# Mutating a minibinder against an HsdR N-terminal domain protein

The starting design is a 77-residue minibinder that lays two helices and a short strand against its target, a type I restriction enzyme HsdR N-terminal domain-containing protein from Rikenellaceae.

Target: MNYPTLNFPSIQLRARRSVGGRTEVYDKVRAKWLVLTPEEWVRQHVVDFMLTQCGFLPQQIVEEYPVGINGMSQRADIVALDCNARPYVVVECKEPGVKICDDVLRQVVRYNSILGCEYIVITNGITTYGYHREGNSYTPIDAFPHQRA

Starting design: MLTKEEFLKLAEKKYPKEFKAYAEVIKKIFATQLPKEIKIEVAEIKLDRLFNRVLNGEFSFYDIDEDDEDEFILRQR

In silico complex, binder last:
């Protein structure tokens, strides 16, 4: 498995060995130990960035946010809520080796048709794309979305 | 073994600020225009996170001993 240096600020993760020798890391938002994978490495960096650099509080972050209807079990990786608990930013994380392509963008836009977030973000930890939603149109942004004052 | 109801009563008594934050978020979620099924699932996610925080020692109702010698800090270079 590959846990490269990412284009996010360095973080310090609590880690331990599980039964079976797998490395686990502590997710402070979900308050549980998770098996470390390359995608989880990216997700933990993104969550920490949102908490330490973007002004979000832990209670504003929901991971594995439900977007499925009609019994479909579909979940967005990370949703940040605004001060009224409305979905505000949706973030999709991929492992560093995955190229961010149009299929990933279409997936996130589909989730956002339900959520209505003002911003979408897609990242593999190396390359990050963000968009601002106006109606049904998305315009690229040049900075990761911050908590609305 | 605590039920979720028993846990919430204990959390309100011992950790009133955290419980208040949870309750306020839940109230606001249900005021949104999202489908009811999604609101319920998000509320359950938030409840589970609060429960997990107690179990994993962020704020414990009980003295839970973990072997701190098995933990280490992982960081990118």
């Amino acid at each position: 498995m590959n846990y490269p240096t990412l284009n996010f600020p360095s973080i310090q993760l609590r880690a331990r060995r599980s039964v079976g020798g797998r490395t686990e890391v502590y997710d402070k938002v979900r308050a549980k130990w998770l098996v470390l994978t390359p995608e989880e490495w990216v997700r933990q960096h993104v969550v920490d960035f949102m908490l330490t650099q973007c002004g979000f509080l832990p209670q504003q972050i929901v991971e594995e946010y439900p977007v499925g209807i009609n019994g479909m079990s579909q979940r967005a990786d990370i949703v940040a809520l605004d001060c009224n608990a409305r979905p505000y930013v949706v973030v999709e994380c991929k492992e560093p080796g995955v190229k961010i392509c149009d299929d990933v963008l279409r997936q996130v836009v589909r989730y956002n048709s339900i959520l209505g977030c003002e911003y979408i973000v897609i990242t593999n930890g190396i390359t990050t794309y963000g968009y601002h939603r106006e109606g049904n149109s998305y315009t690229p942004i040049d900075a990761f979305p911050h908590q609305r004052a | 073994m605590l039920t979720k109801e028993e846990f919430l009563k204990l959390a309100e008594k011992k950790y009133p600020k955290e419980f208040k934050a949870y309750a306020e978020v839940i109230k606001k979620i249900f005021a949104t225009q999202l489908p009811k099924e999604i609101k319920i699932e998000v509320a359950e996610i938030k409840l589970d996170r609060l429960f997990n925080r107690v179990l994993n020692g962020e704020f414990s109702f009980y003295d839970i001993d973990e072997d701190d010698e098995d933990e280490f800090i992982l960081r990118q270079r």

The binder's second helix rests near the target's Gln59 and Asn84. Its third helix runs from the target's Tyr65 and Pro66, past Val62, to the Val29–Ala31 turn. Its strand pairs with the target's Leu13 and Ala15, and its tail reaches the target's Trp41. Every structure here, like every gain, loss or tie in binding, is a computational estimate rather than a measurement.

1. Ile73, in the binder's strand, lies against the target's Gln12. Is predicted binding preserved, improved, or reduced following I73V? Improved, and this becomes the best design so far. Val73 still meets Gln12, while hydrogen bonds appear elsewhere, to the target's Asn70 and Tyr26, and contacts with its Gln59 and Ile61 drop out. Valine suits a strand and may fit with less bulk, though the local contact does not explain the gain.

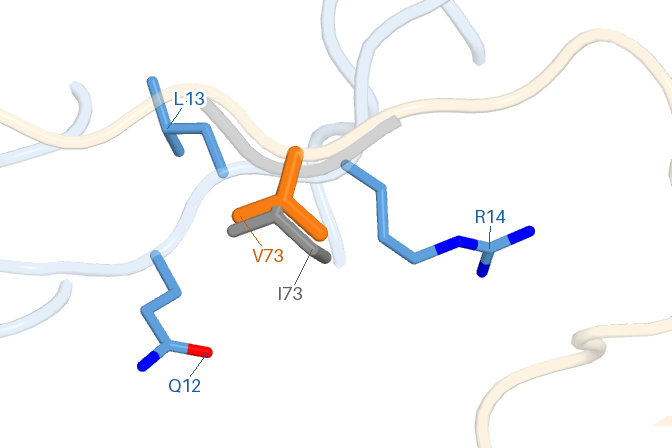
I73V beside the target's Gln12, Leu13 and Arg14, with the old side chain gray, the new one orange and target residues blue. Each close-up shows one of several predicted models, with close polar atoms joined by dashes; the text follows the consensus of the predictions, so the two can differ.

2. The binder's Ile45, in the third helix, rests on the target's Val62. Does I45V reduce predicted binding? Yes, sharply, so Ile45 stays. The model can no longer place the binder reliably. Valine is one carbon shorter and less comfortable in a helix, so it may leave this hydrophobic contact underfilled.

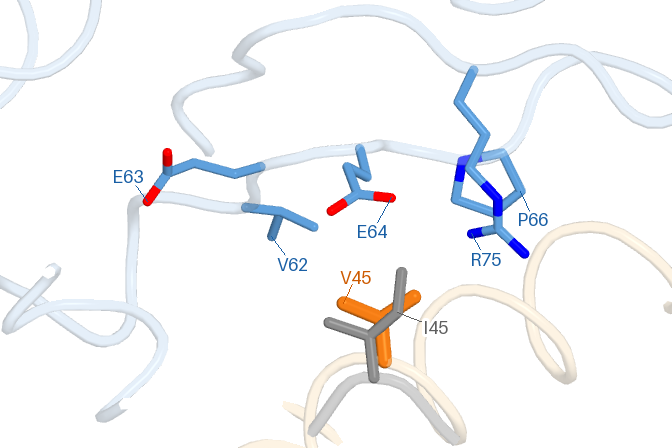
I45V near the target's Val62, Glu64 and Pro66.

3. In the loop before the binder's strand, Asp65 has no consistent target contact, and Asp70 grazes the target's Ala15, Arg16 and Arg17. Should I expect D65E with D70V to leave modelled binding intact, or change it? Change it, much for the worse, and both are dropped. No dependable pose emerges. Removing a negative charge near two arginines is a plausible cause, but this pair cannot separate the mutations.

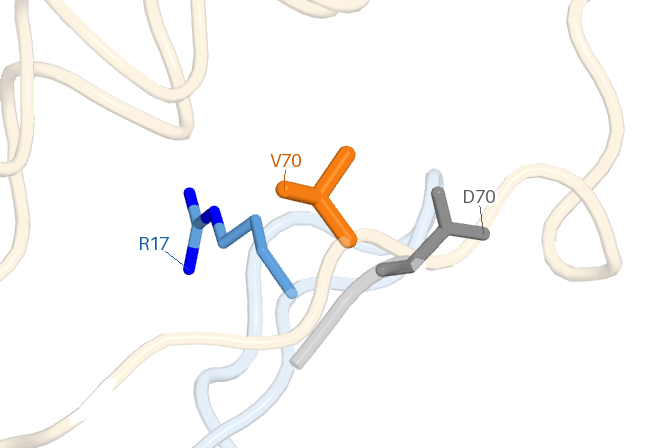
D70V near the target's Arg17.

4. Is predicted binding preserved, improved, or reduced following D70I alone, at that same lightly touching aspartate? Greatly reduced, so Asp70 stays. The binder's placement is again uncertain. Both branched hydrophobic replacements accompany a large loss, suggesting that Asp70 supplies a useful charge or helps the loop bend into the strand.

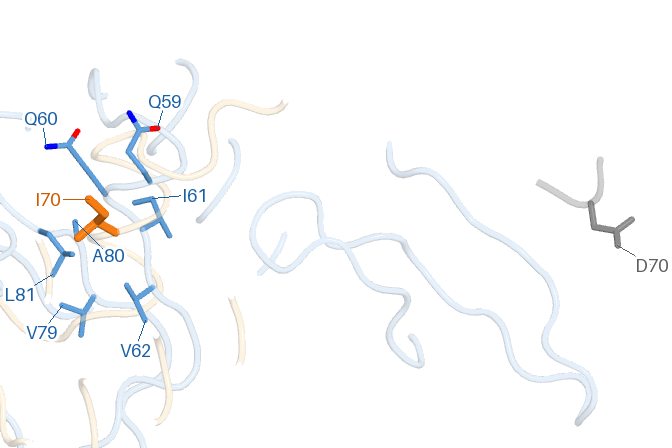
D70I, with the variant laid onto the earlier design's pose and the target's Gln59–Val62 and Val79–Leu81 drawn.

5. The binder's Leu34, in a loop between helices, touches the target's Pro87, while its Ile45 touches Val62. Does L34F with I45M reduce predicted binding? Yes, severely, and neither is kept. There is no trustworthy pose to inspect. Both replacements remain hydrophobic, so shape may matter as much as greasiness, although either mutation could be responsible.

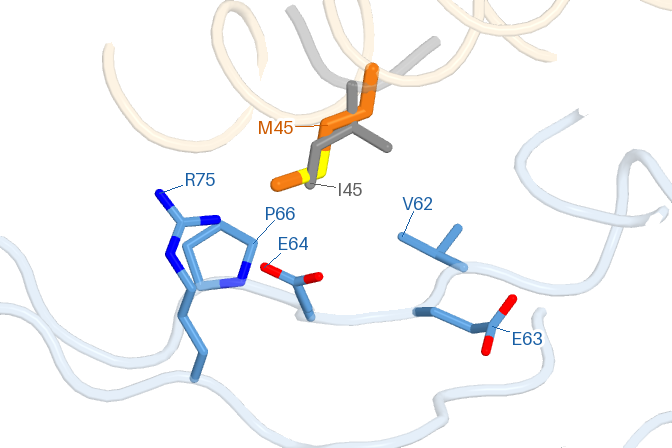
I45M near the target's Val62, Glu64 and Pro66.

6. The binder's Leu34 and Val73 meet the target's Pro87 and Gln12, respectively, while its loop residues Tyr62 and Arg77 have no lasting target contact. Should I expect L34A, Y62M, V73S and R77T together to leave computed binding intact, or change it? Change it, for the worse, so all are discarded. The pose becomes uncertain. Trimming two contacting hydrophobic side chains could cost packing, but no single mutation can be blamed.

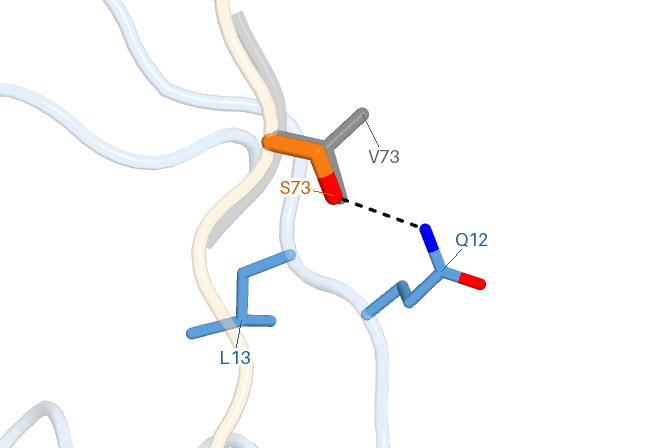
V73S beside the target's Gln12 and Leu13.

7. Tyr22, in the binder's second helix, makes no regular contact with the target. Is predicted binding preserved, improved, or reduced following Y22M? Improved, and Met22 joins Val73 in the best design so far. Met22 has no regular contact in this model either, but the binder's Val25 and Lys46 now touch the target's Gln59, and its Val42 touches Val62. The hydrogen bonds gained in design 1 disappear. The effect seems indirect, with flexible methionine perhaps letting the helices settle closer.

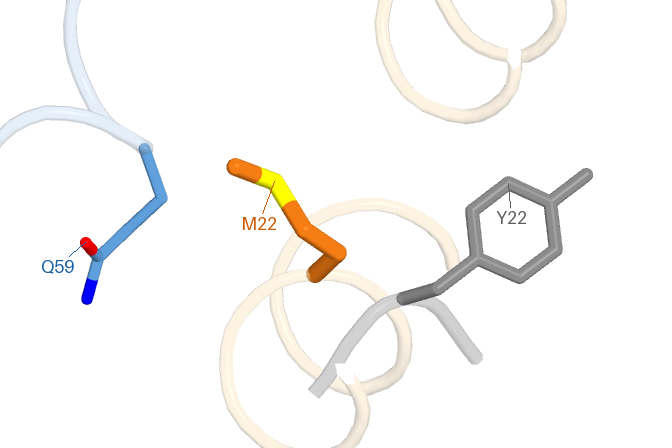
Y22M near the target's Gln59.

8. In the binder's third helix, Lys46 touches the target's Gln59 and hydrogen-bonds to the backbone of Pro58, Gln59 and Ile61. The binder's Arg49 lies along the target's Val29–Ala31 and bonds to the backbone of its Lys28 and Val29. Does K46L with R49N reduce predicted binding? No, it increases it, and both are carried forward. Leu46 only brushes Gln59 and Val62, and Asn49 rests on the target's Arg30, while the binder's Arg53 picks up the bond to Lys28. The lost hydrogen bonds may not have repaid the cost of confining two long, charged side chains, though the credit belongs to the pair.

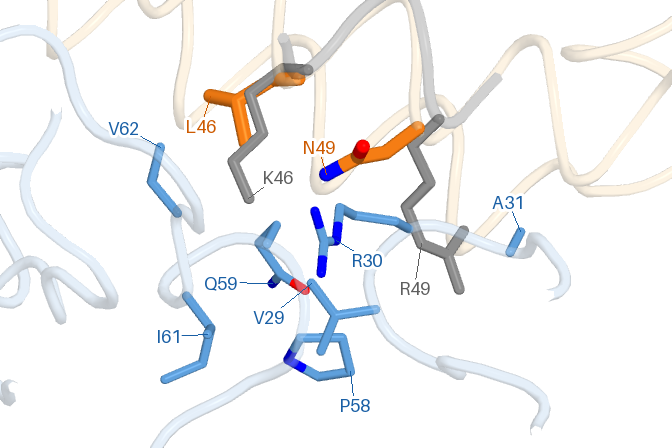
K46L and R49N with the target's Val29, Arg30, Ala31, Gln59 and Val62.

9. The binder's helical Arg53 touches the target's Ala31 and bonds to its Lys28 backbone, and its loop residue Phe59 has no settled contact. Its Phe72 pairs with the target's Ala15 and lies against Arg16. Its Gln76 touches the target's Thr5, Leu6, Ser10 and Trp41, bonding to the backbone of Leu6 and Phe8. Should I expect R53L, F59D, F72Y and Q76D to leave predicted binding intact, or change it? Change it, for the better, and all four enter the best design so far. Leu53 keeps Ala31, Asp59 stays clear, and Tyr72 keeps the phenylalanine's contacts. Asp76 touches Trp41 and hydrogen-bonds to Ser10 and, through its own backbone, to Thr5. Added negative charge may suit this arginine-rich face, but no mutation is isolated.

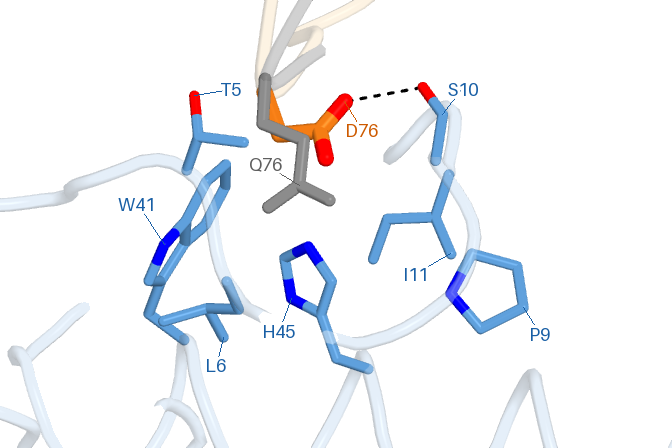
Q76D among the target's Thr5, Leu6, Ser10 and Trp41.

10. Neither Glu37, in the binder's third helix, nor its loop residue Asp63 holds a contact with the target. Is predicted binding preserved, improved, or reduced following E37A with D63S? Preserved, and the best design so far stands. The replacements also stay clear, though the binder's Glu41 gains a salt bridge to the target's Arg75. These two charges appear dispensable, probably because they lie outside the interface.

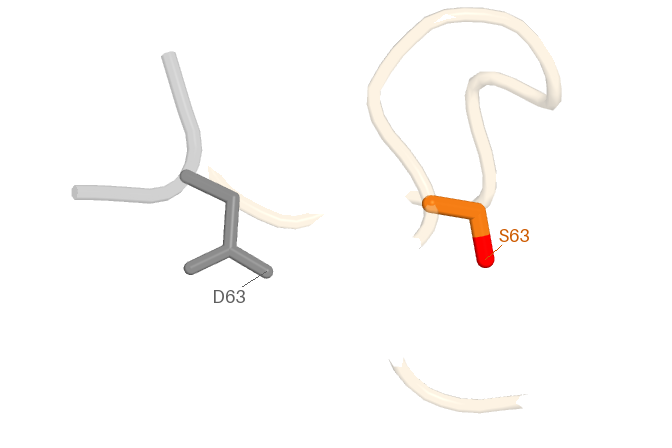
D63S, with the old binder laid onto the new pose and no target residue close enough to draw.

11. The binder's Val25 touches the target's Gln59, and its Gln33 has no stable contact. Its Asn52 rests on the target's Ala31 and bonds to the Arg30 backbone, while its Tyr72 lies over Ala15 and Arg16. Does combining V25A, Q33F, N52M and Y72Q reduce predicted binding? Yes, so the set is dropped. Ala25 still reaches Gln59 and Phe33 stays clear, but Met52 loses the hydrogen bond. Gln72 keeps the strand pairing yet loses Arg16, and the binder's Leu53 and Leu74 leave Ala31 and Trp41. The missing bond and aromatic ring are both plausible contributors.

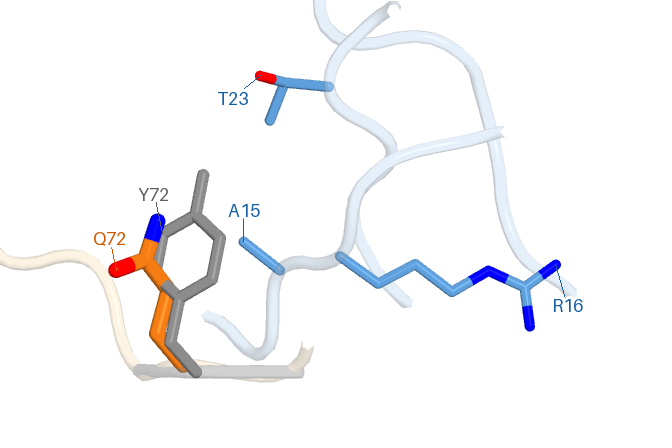
Y72Q beside the target's Ala15, Arg16 and Thr23.

12. The binder's Val25, Thr32, Asn49 and Arg75 touch the target's Gln59, Arg86, Arg30 and Gln12, respectively. Should I expect V25L, T32E, N49D and R75F to leave modelled binding intact, or change it? Change it, greatly for the worse, and none is kept. All four contacts survive, Leu25 also reaches the target's Ala85, and Glu32 forms a salt bridge with Arg86. However, the binder's Ile38 loses the target's Pro66, and its Leu74 loses Trp41. The new side chains may shift the binder off those hydrophobic contacts, though the culprit is unclear.

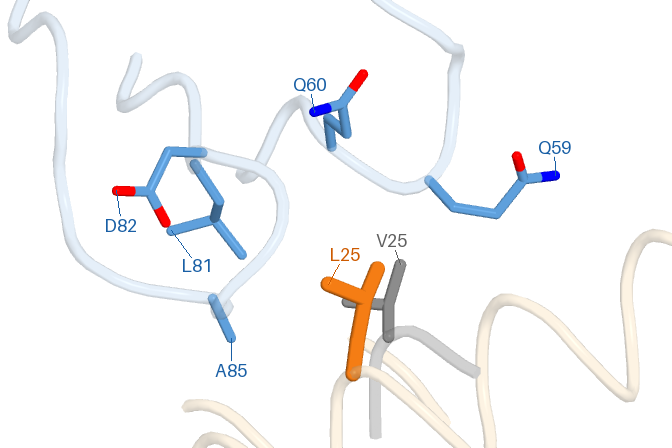
V25L near the target's Gln59, Leu81 and Ala85.

13. The binder's Leu46 only skims the target's Gln59 and Val62. Is predicted binding preserved, improved, or reduced following L46N? Heavily reduced, so Leu46 stays. Asn46 skims the same residues, but the binder's Met22, which by now touches Gln59, loses that contact, and its Ile38 leaves Pro66. Leucine and the original lysine both favor helices and offer nonpolar carbon, so short, polar asparagine may unsettle the helix or its packing.

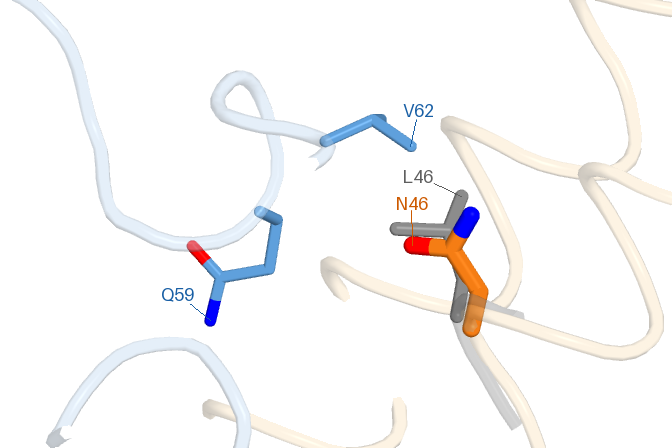
L46N beside the target's Gln59 and Val62.

14. Glu41, in the binder's third helix, rests on the target's Pro66, and its loop residue Glu58 just reaches the target's Arg14. Does E41A with E58Q reduce predicted binding? No, binding is expected to hold, and the best design so far is unchanged. Ala41 still touches Pro66, and the Gln58 backbone bonds to Arg14. Nearby binder residues gain contacts with the target's Tyr26 and Gln12. Neither charge looks essential, although the new contacts could be compensating.

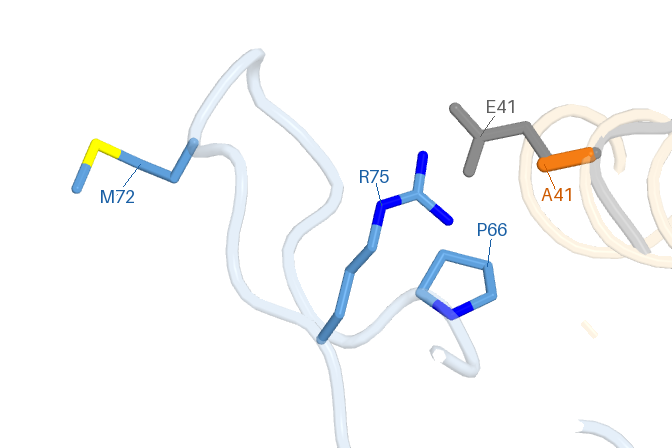
E41A near the target's Pro66, Met72 and Arg75.

15. In the best design so far, the binder's Asp65 touches the target's Arg16 and forms a salt bridge with it. Should I expect D65E alone to leave predicted binding intact, or change it? Leave it intact, and Asp65 stays. Glu65 makes no consistent contact, so this loop salt bridge probably contributes little. That also points to D70V as the problem in design 3, though the background has since changed.

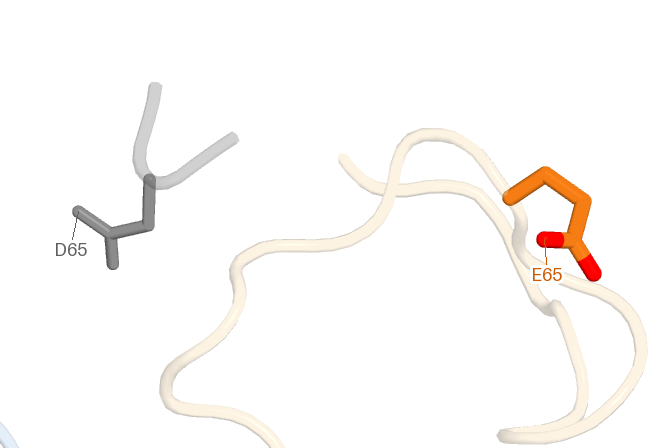
D65E, with the old binder laid onto the new pose and no target residue near enough to show.

16. The binder's Leu74 pairs its backbone with the target's Leu13 and sets its side chain against Trp41. Is predicted binding preserved, improved, or reduced following L74F? Preserved, so Leu74 is retained. Phe74 keeps both interactions and also reaches the target's Leu36. This hydrophobic site seems to have room for a ring without rewarding it.

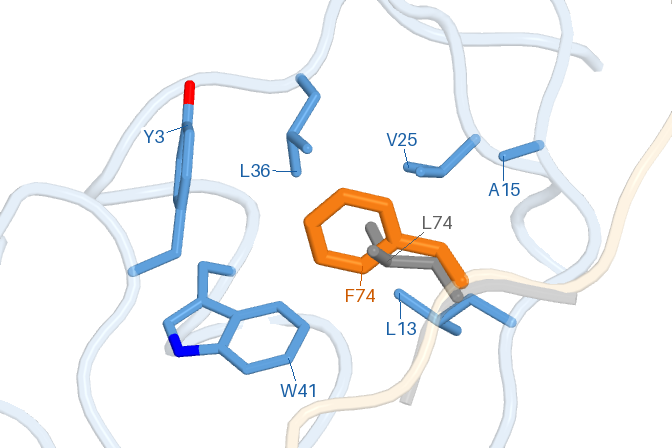
L74F among the target's Leu13, Leu36 and Trp41.

17. The binder's loop residue Thr32 leans on the target's Arg86. Does T32S reduce predicted binding? No, the estimate holds, and the mutation is not adopted. Ser32 loses Arg86, while the binder's loop around Asp59 gains contacts with the target's Arg14 and Tyr26. The threonine contact is probably minor, or offset by those gains.

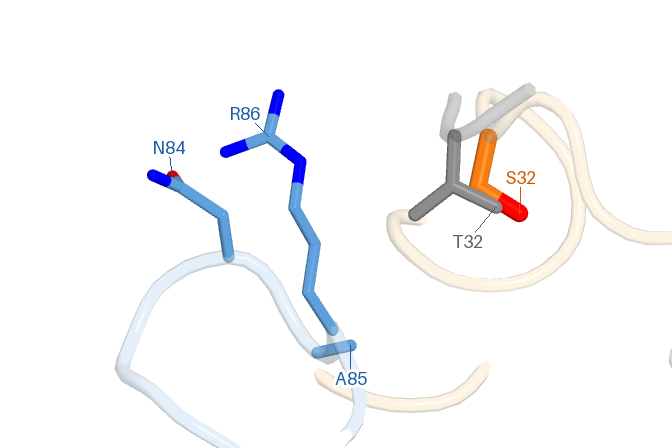
T32S near the target's Asn84, Ala85 and Arg86.

The overall best is design 9, carrying Y22M, K46L, R49N, R53L, F59D, F72Y, I73V and Q76D. It is predicted to bind far better than the start, with a confidently modelled interface.

Final design: MLTKEEFLKLAEKKYPKEFKAMAEVIKKIFATQLPKEIKIEVAEILLDNLFNLVLNGEDSFYDIDEDDEDEYVLRDR

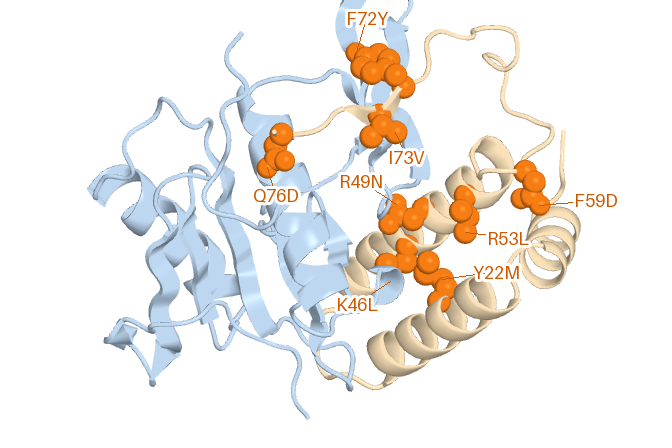
The whole final complex, with the target pale blue, the binder pale orange and side chains that differ from the start as orange spheres.

The predictions favor a binder whose third helix presents a well-fitted hydrophobic face, with Ile38, Val42 and Ile45 against the target's Val62, Tyr65 and Pro66, and Leu46 alongside. They also favor a strand paired with the target's Leu13 and Ala15, carrying valine at binder position 73 and leucine or phenylalanine at 74 against the target's Trp41.

With less certainty, since these changed only in groups, the models prefer an aromatic ring at binder position 72 over the target's Arg16, Asp76 by its Ser10, Leu34 on its Pro87, and Asn49, Asn52 and Leu53 along its Arg30–Ala31 turn. Methionine is preferred to tyrosine at binder position 22, while positions 32, 37, 41, 58, 63 and 65 tolerate at least some change.

The predictions argue against shortening the binder's Ile45, putting asparagine at 46, or replacing Asp70 with a branched hydrophobic residue. They give little reason to chase extra salt bridges, especially at the expense of packing against the target's Pro66 and Trp41.